The target is molybdopterin-guanine dinucleotide biosynthesis protein A from Chloroflexales, possibly one domain of it.

Target sequence: MFARVQSVEPSDGQRVRVVFTTGEEREIDLSPYIATGPIFALVRTDPAFFRTVFVDGGTVAWPNGADIDPDVLYHGRTPPWAEATLYTEESRSR

Starting binder, a nanobody, numbered like the target sequentially along its chain: DVQLQASGGGSVQAGGSLRLSCVASQNFSDFSITGWYRQVPGSQRERVALIWKDSLFYAGSVEGRFTISRDNAKNSIYLQMNNLKPEDSAVYYCRALDTSDYWGQGTQVTVSS

The two are predicted to dock like this:
């Protein structure tokens, strides 16, 4: 299945409320997805910047070009660009 | 309701310059995110340059060549495009985002090699 984001609203902390094009609505903790990587530095360290999150081409995005693949959010998968960095972390649970 | 009107597109040779304008029916400072996107046929619109508060953000492919600016007195944002390349050819759209998402109609930029 190929999921895209229809709307995104910032919630408490580093959480967002997303509506997918499937009609499904979820509140998702983004902290695992923004924890590493230089492009996410401002997103994770500046709460006002985190709250600028918006839908860009069906993705969850920020003005500096940081984005999260909606299919990753929909299925809870590790982002492809983060796999080498996060692979040794043992931090994810299912 | 917000209306955005983009203009200033045209044809230039590689290395040339163009200045795009986008006029809004209300002040651009009322929006949290404003800026420019571009689209070639068959692709998604891609971010070119965005303004958030006093911060400017550029796509890597245009950084150093393009400059976004805002003139609140004229309810306008601009994109100064220098050292244009054939890969910059696209329809350019302005966007204004607050709780609602507004797009201009687009203006064609064509760069000949």
């Amino acid at each position: 299945m190929f999921a895209r984001v229809q709307s995104v609203e910032p919630s408490d902390g580093q959480r967002v409320r997303v509506v997918f094009t499937t009609g499904e609505e979820r509140e998702i903790d983004l902290s695992p997805y923004i924890a590493t990587g230089p492009i996410f530095a401002l997103v994770r360290t500046d709460p006002a910047f985190f709250r600028t999150v918006f839908v860009d081409g069906g993705t969850v995005a920020w003005p500096n070009g940081a984005d999260i693949d909606p299919d990753v959010l929909y299925h809870g998968r590790t982002p492809p660009w983060a796999e080498a960095t996060l692979y040794t972390e043992e931090s994810r649970s299912r | 309701d917000v209306q955005l009107q983009a203009s200033g597109g045209g044809s230039v040779q590689a290395g040339g310059s163009l200045r795009l304008s986008c006029v809004a029916s209300q002040n651009f400072s009322d929006f949290s995110i404003t800026g420019w996107y571009r689209q070639v046929p068959g692709s998604q619109r891609e971010r070119v340059a965005l303004i958030w508060k006093d911060s400017l953000f550029y796509a890597g492919s245009v950084e150093g060549r393009f400059t976004i600016s805002r003139d609140n007195a004229k309810n306008s944002i601009y994109l100064q495009m220098n050292n244009l390349k054939p890969e910059d050819s696209a329809v350019y759209y302005c966007r204004a985002l607050d709780t609602s998402d507004y797009w201009g109609q687009g203006t064609q930029v064509t760069v000949s090699s």

All structures and all effects of substitutions described here were computed from models and their interface scores; none was measured by experiment.

## Trial 1: Ser55Arg

Should the binder carry Ser55Arg, its affinity for the target is predicted to rise. The comparison is with the starting design, the first running best. Position 55 lies in CDR2, where the binder's serine makes no lasting contact with the target. The arginine that replaces it lies against the target's Leu42. A likely reason is reach: serine is short, whereas arginine has a long, partly nonpolar chain that can cover a leucine. Ser55Arg is carried forward.

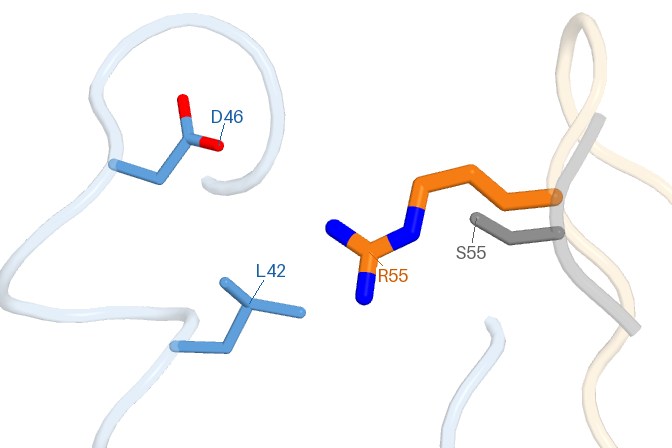
Ser55Arg in close-up, with the old side chain in gray, the new one in orange, and the target's Leu42 and Asp46 in blue. Dashes in these pictures mark polar contacts in a single prediction; the text follows the consensus of the predictions, so the two can differ.

## Trial 2: Leu50Met and Thr99Ser

As a result of Leu50Met and Thr99Ser together, predicted affinity toward the target is gained. Position 50, in CDR2, touches the target's Pro63 both as leucine and as methionine, so one nonpolar side chain stands in for another. Position 99, in CDR3, has no steady contact with either residue. Elsewhere, the binder's Ile33 now also meets the target's Thr52. The two substitutions were made together, so the gain cannot be assigned to either. Both are carried forward.

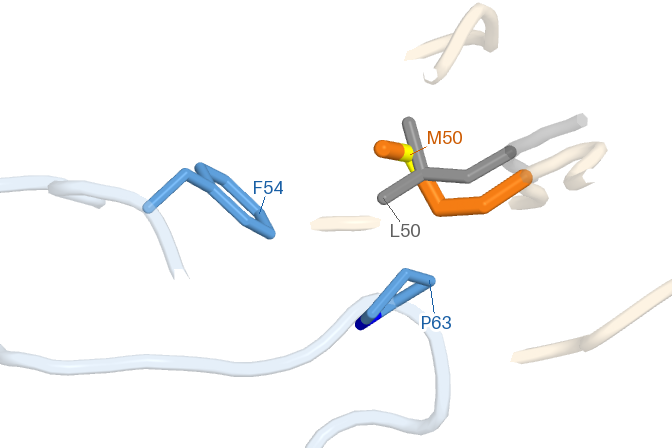
Leu50Met in close-up, with the target's Phe54 and Pro63.

## Trial 3: Phe57Leu

The Phe57Leu mutant should bind the target far less avidly than the running best, according to the prediction. In the running best, Phe57 of CDR2 is a broad contact, lying against the target's Leu42, Phe49, Pro63 and Asn64. With leucine there, the model no longer settles on a trustworthy bound arrangement, so no replacement contacts can be read. Leucine is also nonpolar, but it is smaller and lacks an aromatic ring; that loss of surface may be what costs the binder. Phe57 stays.

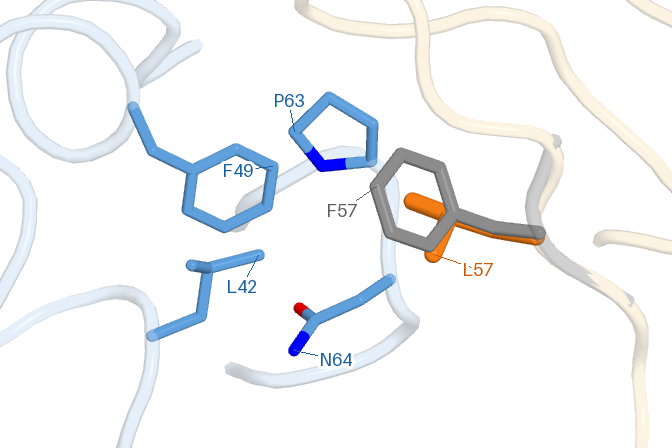
Phe57Leu in close-up, the variant laid onto the earlier design's pose, with the target's Leu42, Phe49, Pro63 and Asn64.

## Trial 4: Trp52Tyr

Should the binder carry Trp52Tyr, its affinity for the target is predicted to fall sharply. Trp52, also in CDR2, rests on the target's Ala48, Phe49 and Thr52 in the running best. The tyrosine variant yields no bound pose that can be relied on. Tyrosine keeps an aromatic ring, so aromaticity alone appears not to be enough; its smaller size and its polar hydroxyl are plausible handicaps at a largely nonpolar contact. The running best keeps its tryptophan.

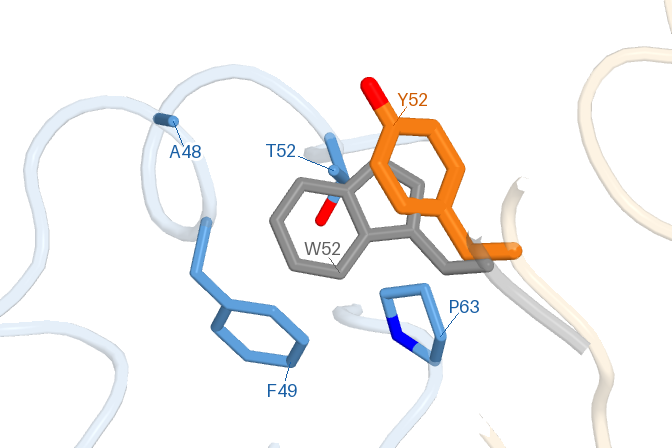
Trp52Tyr in close-up, with the target's Ala48, Phe49, Thr52 and Pro63.

## Trial 5: Ile33Thr

As a result of Ile33Thr, predicted affinity toward the target is neither gained nor lost to any clear degree. Ile33 sits in CDR1 and touches the target's Thr52, Phe54 and Pro63. Threonine, smaller and more polar, keeps only the contact with Pro63. Two contacts disappear at little computed cost, and the contacts do not explain why. With no improvement to carry forward, the running best retains Ile33.

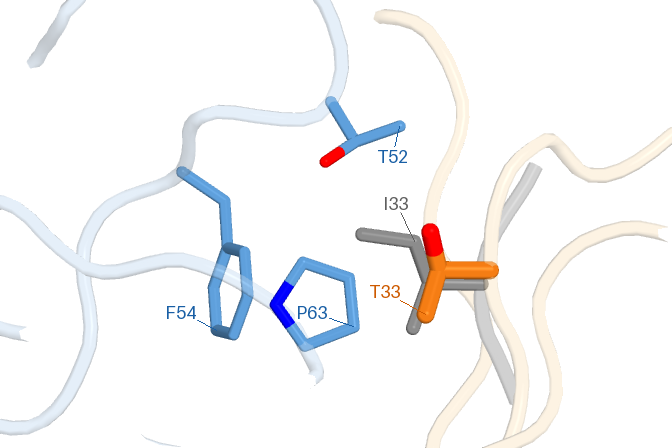
Ile33Thr in close-up, with the target's Thr52, Phe54 and Pro63.

## Trial 6: Met50Tyr and Phe57Trp

The mutant with Met50Tyr and Phe57Trp should bind the target far less avidly than the running best, as modelled. Both positions are in CDR2. Met50 touches the target's Pro63, while Phe57 covers Leu42, Phe49, Pro63 and Asn64. Once both are replaced, the predicted complex is too uncertain to interpret. Each newcomer is a bulky aromatic, and the added bulk may fit poorly, but the pair does not show which substitution does the damage. Neither is kept.

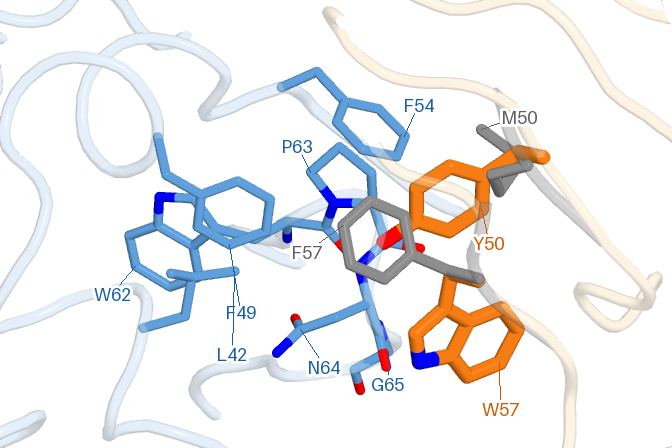
Phe57Trp and Met50Tyr in close-up, the variant laid onto the earlier design's pose, with the target's Leu42, Phe49, Phe54, Trp62, Pro63, Asn64 and Gly65.

## Trial 7: Phe57Met

Should the binder carry Phe57Met, its affinity for the target is predicted to fall by a large margin. The phenylalanine's contacts are again those with the target's Leu42, Phe49, Pro63 and Asn64, and again the model offers no dependable pose once it is gone. Methionine is long and nonpolar but has no ring. Like Phe57Leu, this variant is consistent with a need for an aromatic side chain here. Phe57 remains in the running best.

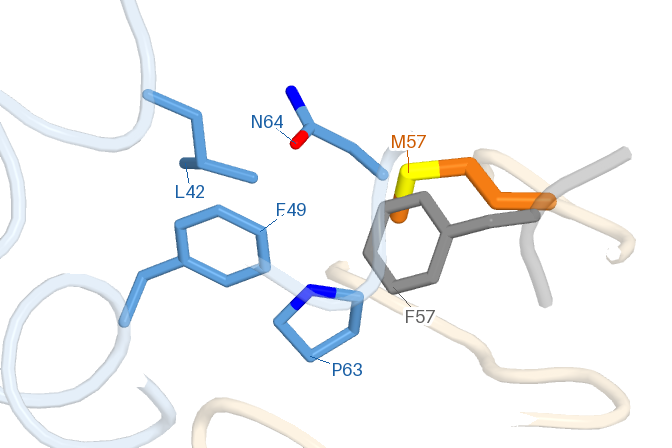
Phe57Met in close-up, with the target's Leu42, Phe49, Pro63 and Asn64.

## Trial 8: Arg55Trp and Leu97Asp

As a result of Arg55Trp and Leu97Asp together, predicted affinity toward the target is lost, and heavily. In the running best, Arg55 of CDR2 only grazes the target's Leu42, while Leu97 of CDR3 lies against the target's Phe54. The double variant has no reliable modelled interface. Aspartate would set a negative charge beside an aromatic, nonpolar residue, a plausible source of trouble, but Arg55Trp may contribute as well. The pair cannot be separated, and neither substitution is carried forward.

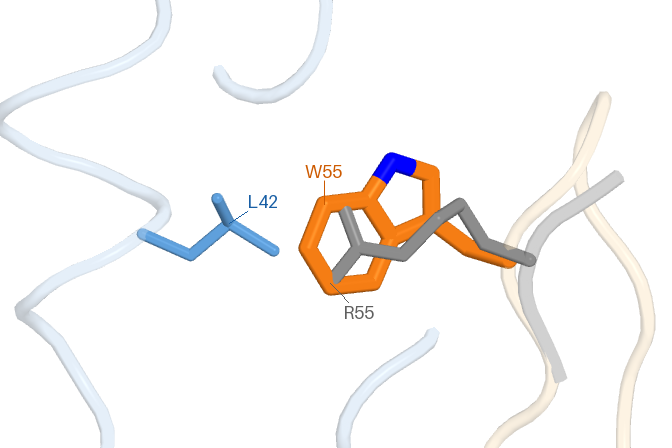
Arg55Trp in close-up, the variant laid onto the earlier design's pose, with the target's Leu42.

## Trial 9: Met50Val

The Met50Val mutant should bind the target far less avidly than the running best, by the model's estimate. Met50 contacts the target's Pro63 from CDR2. Valine is nonpolar too, yet it brings no bound arrangement the model is confident in. Its side chain is shorter than that of methionine, or of the leucine in the starting design, so it may not fill the space against Pro63. Met50 is retained.

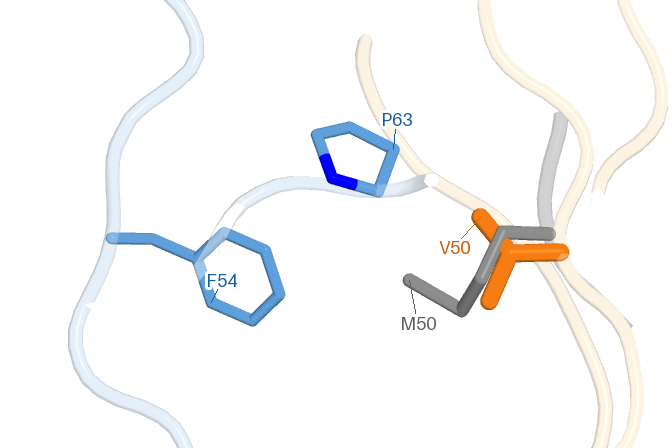
Met50Val in close-up, with the target's Phe54 and Pro63.

## Trial 10: Ile33Leu

Should the binder carry Ile33Leu, its affinity for the target is predicted to fall, though not as drastically as in the preceding trial. The CDR1 leucine keeps the contacts with the target's Phe54 and Pro63 but gives up Thr52. That missing contact is not a sufficient explanation, because Ile33Thr loses it too and holds roughly level. Leucine and isoleucine are equal in size and differ in shape, but the contacts do not show why this matters. Ile33 stays.

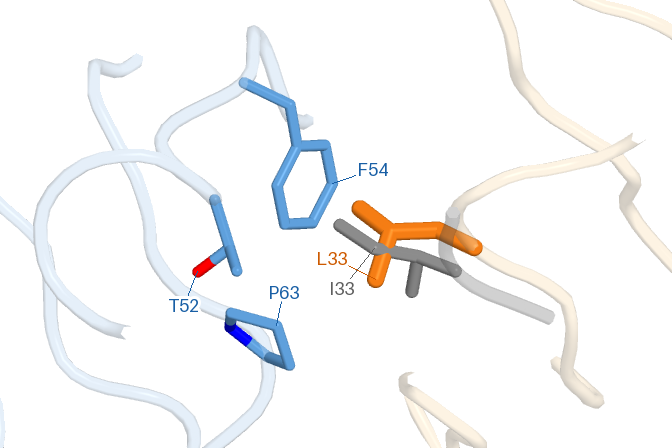
Ile33Leu in close-up, with the target's Thr52, Phe54 and Pro63.

## Trial 11: Trp52Ala

As a result of Trp52Ala, predicted affinity toward the target is lost to a large degree. The tryptophan's place in CDR2 is against the target's Ala48, Phe49 and Thr52. Alanine removes nearly all of that side chain, and no trustworthy pose remains. The simplest inference is that too little surface is left to cover these residues, which agrees with the result for the smaller tyrosine. Trp52 is kept.

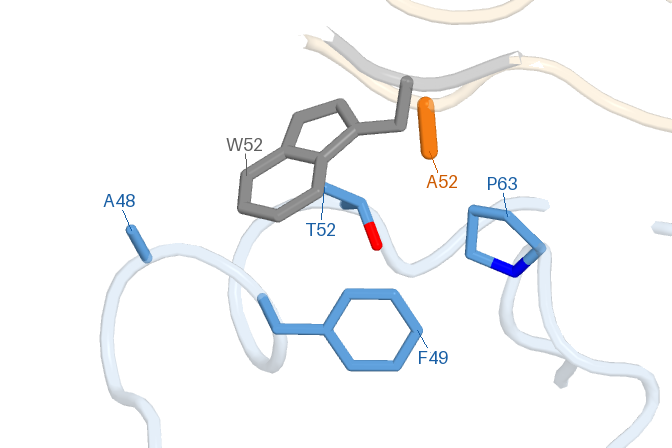
Trp52Ala in close-up, the variant laid onto the earlier design's pose, with the target's Ala48, Phe49, Thr52 and Pro63.

## Trial 12: Ile33Met

The Ile33Met mutant should bind the target less avidly than the running best, the prediction indicates. Yet the CDR1 methionine touches the same three target residues as isoleucine does, Thr52, Phe54 and Pro63, and the binder's Arg55 settles more firmly on Leu42. On contacts alone, no loss would be expected, so they leave this result unexplained. The running best is unchanged.

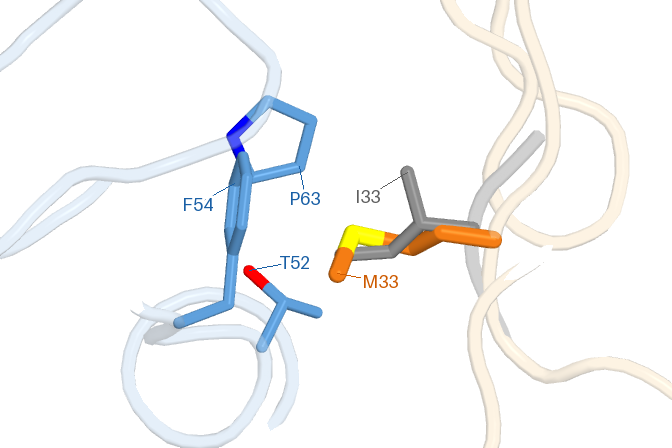
Ile33Met in close-up, with the target's Thr52, Phe54 and Pro63.

## Trial 13: Leu97Pro

Should the binder carry Leu97Pro, its affinity for the target is predicted to rise. Position 97 is in CDR3, and the target's Phe54 is its partner before and after: proline, compact and nonpolar, preserves the contact that leucine made. Arg55 of the binder also packs more steadily on the target's Leu42. That may contribute, although the same change accompanies the weaker Ile33Met. Leu97Pro is carried forward.

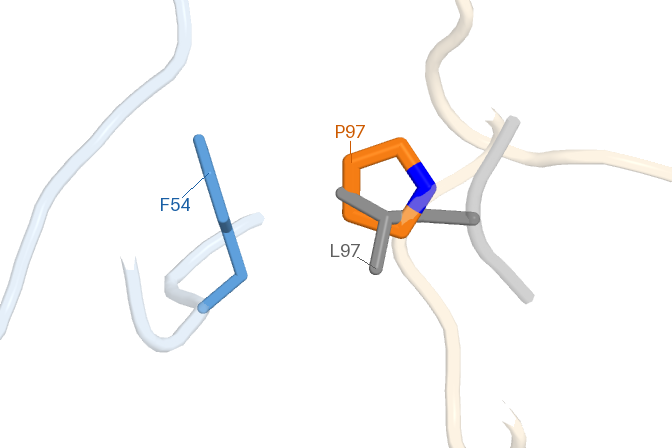
Leu97Pro in close-up, with the target's Phe54.

## Trial 14: Pro97Glu

As a result of Pro97Glu, predicted affinity toward the target is lost by a wide margin. The CDR3 proline lies against the target's Phe54; with glutamate, the modelled complex is no longer dependable. Glutamate is negatively charged, and a charge is poorly suited to replacing a nonpolar contact with an aromatic ring, which probably accounts for at least part of the loss. Pro97 stays in place.

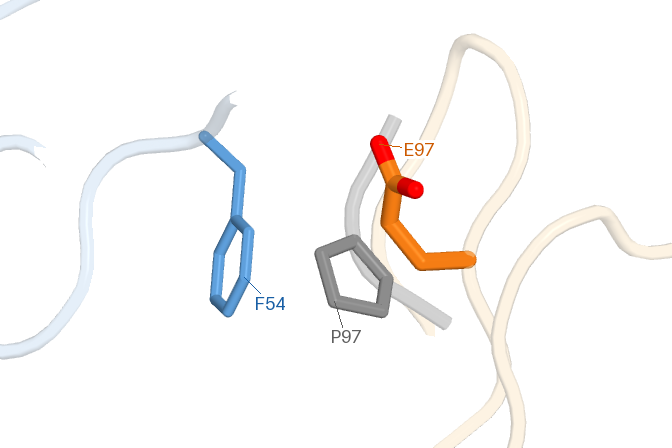
Pro97Glu in close-up, with the target's Phe54.

## Trial 15: Asp98Lys

The Asp98Lys mutant should bind the target more avidly than the running best, as computed. Asp98, in CDR3, has no steady contact with the target. The lysine's side chain forms hydrogen bonds to the backbone of the target's Arg51 and Val53, and it also packs on Thr52. The gain plausibly comes from these new contacts, made by a longer side chain of opposite charge. Asp98Lys is carried forward.

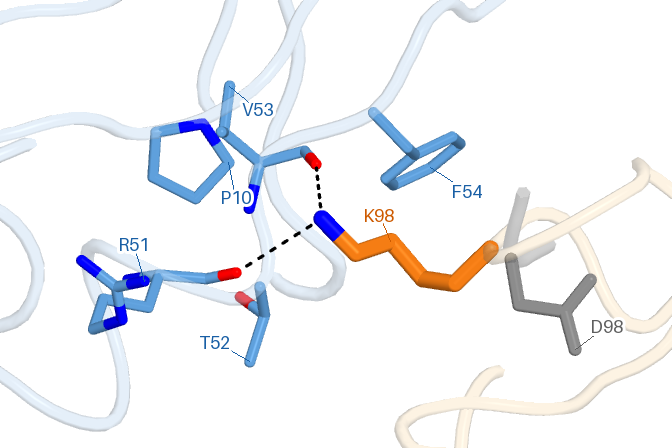
Asp98Lys in close-up, with the target's Pro10, Arg51, Thr52, Val53 and Phe54.

## Trial 16: Pro97Ala

Should the binder carry Pro97Ala, its affinity for the target is predicted to fall steeply. Alanine is nonpolar, as proline is, but smaller, and the model gives no convincing pose in which it meets the target's Phe54. Removing charge from consideration in this way suggests that side-chain size also counts at position 97. Pro97 is retained.

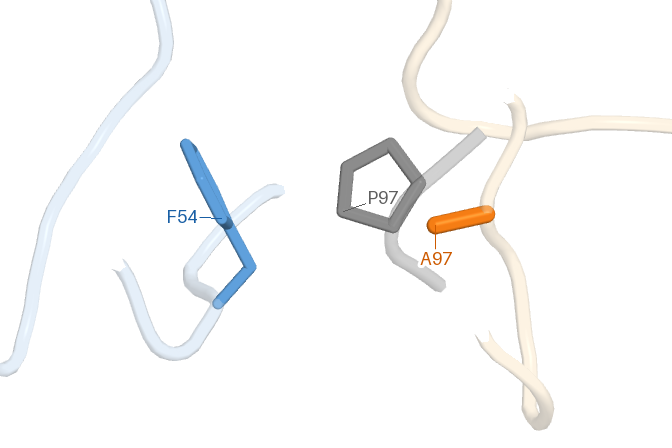
Pro97Ala in close-up, the variant laid onto the earlier design's pose, with the target's Phe54.

## Trial 17: Arg95Pro

As a result of Arg95Pro, predicted affinity toward the target is lost, again by a large amount. Arg95 of CDR3 does several jobs at once: it packs on the target's Phe54, hydrogen-bonds to the backbone of Val55 and forms a salt bridge with Asp56. Proline has neither the charge nor the reach for the polar contacts, and the model finds no secure arrangement without them. Arg95 stays.

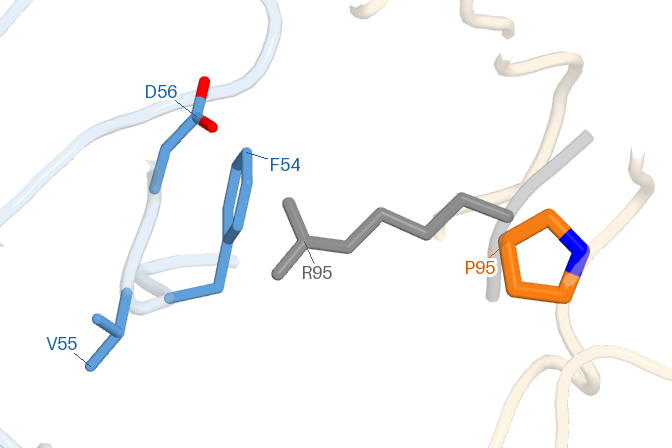
Arg95Pro in close-up, with the target's Phe54, Val55 and Asp56.

## Trial 18: Arg95Ile

The Arg95Ile mutant should bind the target far less avidly than the running best, in the model's reckoning. Isoleucine is nonpolar and could in principle suit Phe54, but it holds no steady contact with the target at all. It cannot pair with the negative charge of Asp56, so losing the salt bridge is a likely part of the cost. The running best keeps Arg95.

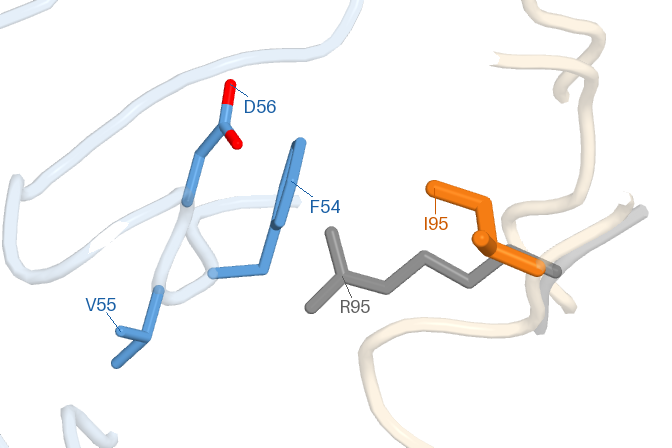
Arg95Ile in close-up, with the target's Phe54, Val55 and Asp56.

## The final design and its lessons

The overall best is the variant from Trial 15, predicted to bind far better than the starting design. It carries Leu50Met, Ser55Arg, Leu97Pro, Asp98Lys and Thr99Ser.

Final binder sequence: DVQLQASGGGSVQAGGSLRLSCVASQNFSDFSITGWYRQVPGSQRERVAMIWKDRLFYAGSVEGRFTISRDNAKNSIYLQMNNLKPEDSAVYYCRAPKSSDYWGQGTQVTVSS

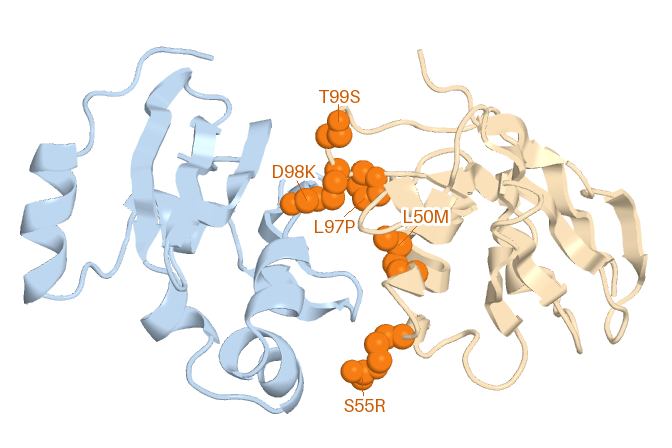
The whole final complex, with the target in pale blue, the binder in pale orange, and the side chains that differ from the start as orange spheres.

For this target, the predictions favor a nonpolar CDR2 surface flanked by well-placed polar contacts. Trp52 and Phe57 carry much of it, covering the region around the target's Ala48, Phe49 and Pro63. No replacement tried at either is tolerated, though tryptophan at 57 was tested only alongside Met50Tyr. Position 50 favors a longer nonpolar side chain, leucine or methionine, over valine. At position 55, arginine is preferred to serine.

In CDR3, Arg95 should be kept for its salt bridge with the target's Asp56. Position 97 favors a nonpolar side chain larger than alanine against Phe54, with proline best of those tried; acidic residues are best avoided, although the evidence on aspartate comes from a double variant. Lysine at 98 adds hydrogen bonds to the target's backbone. In CDR1, position 33 accepts isoleucine or threonine about equally, while leucine and methionine are predicted to be weaker for reasons the contacts do not reveal.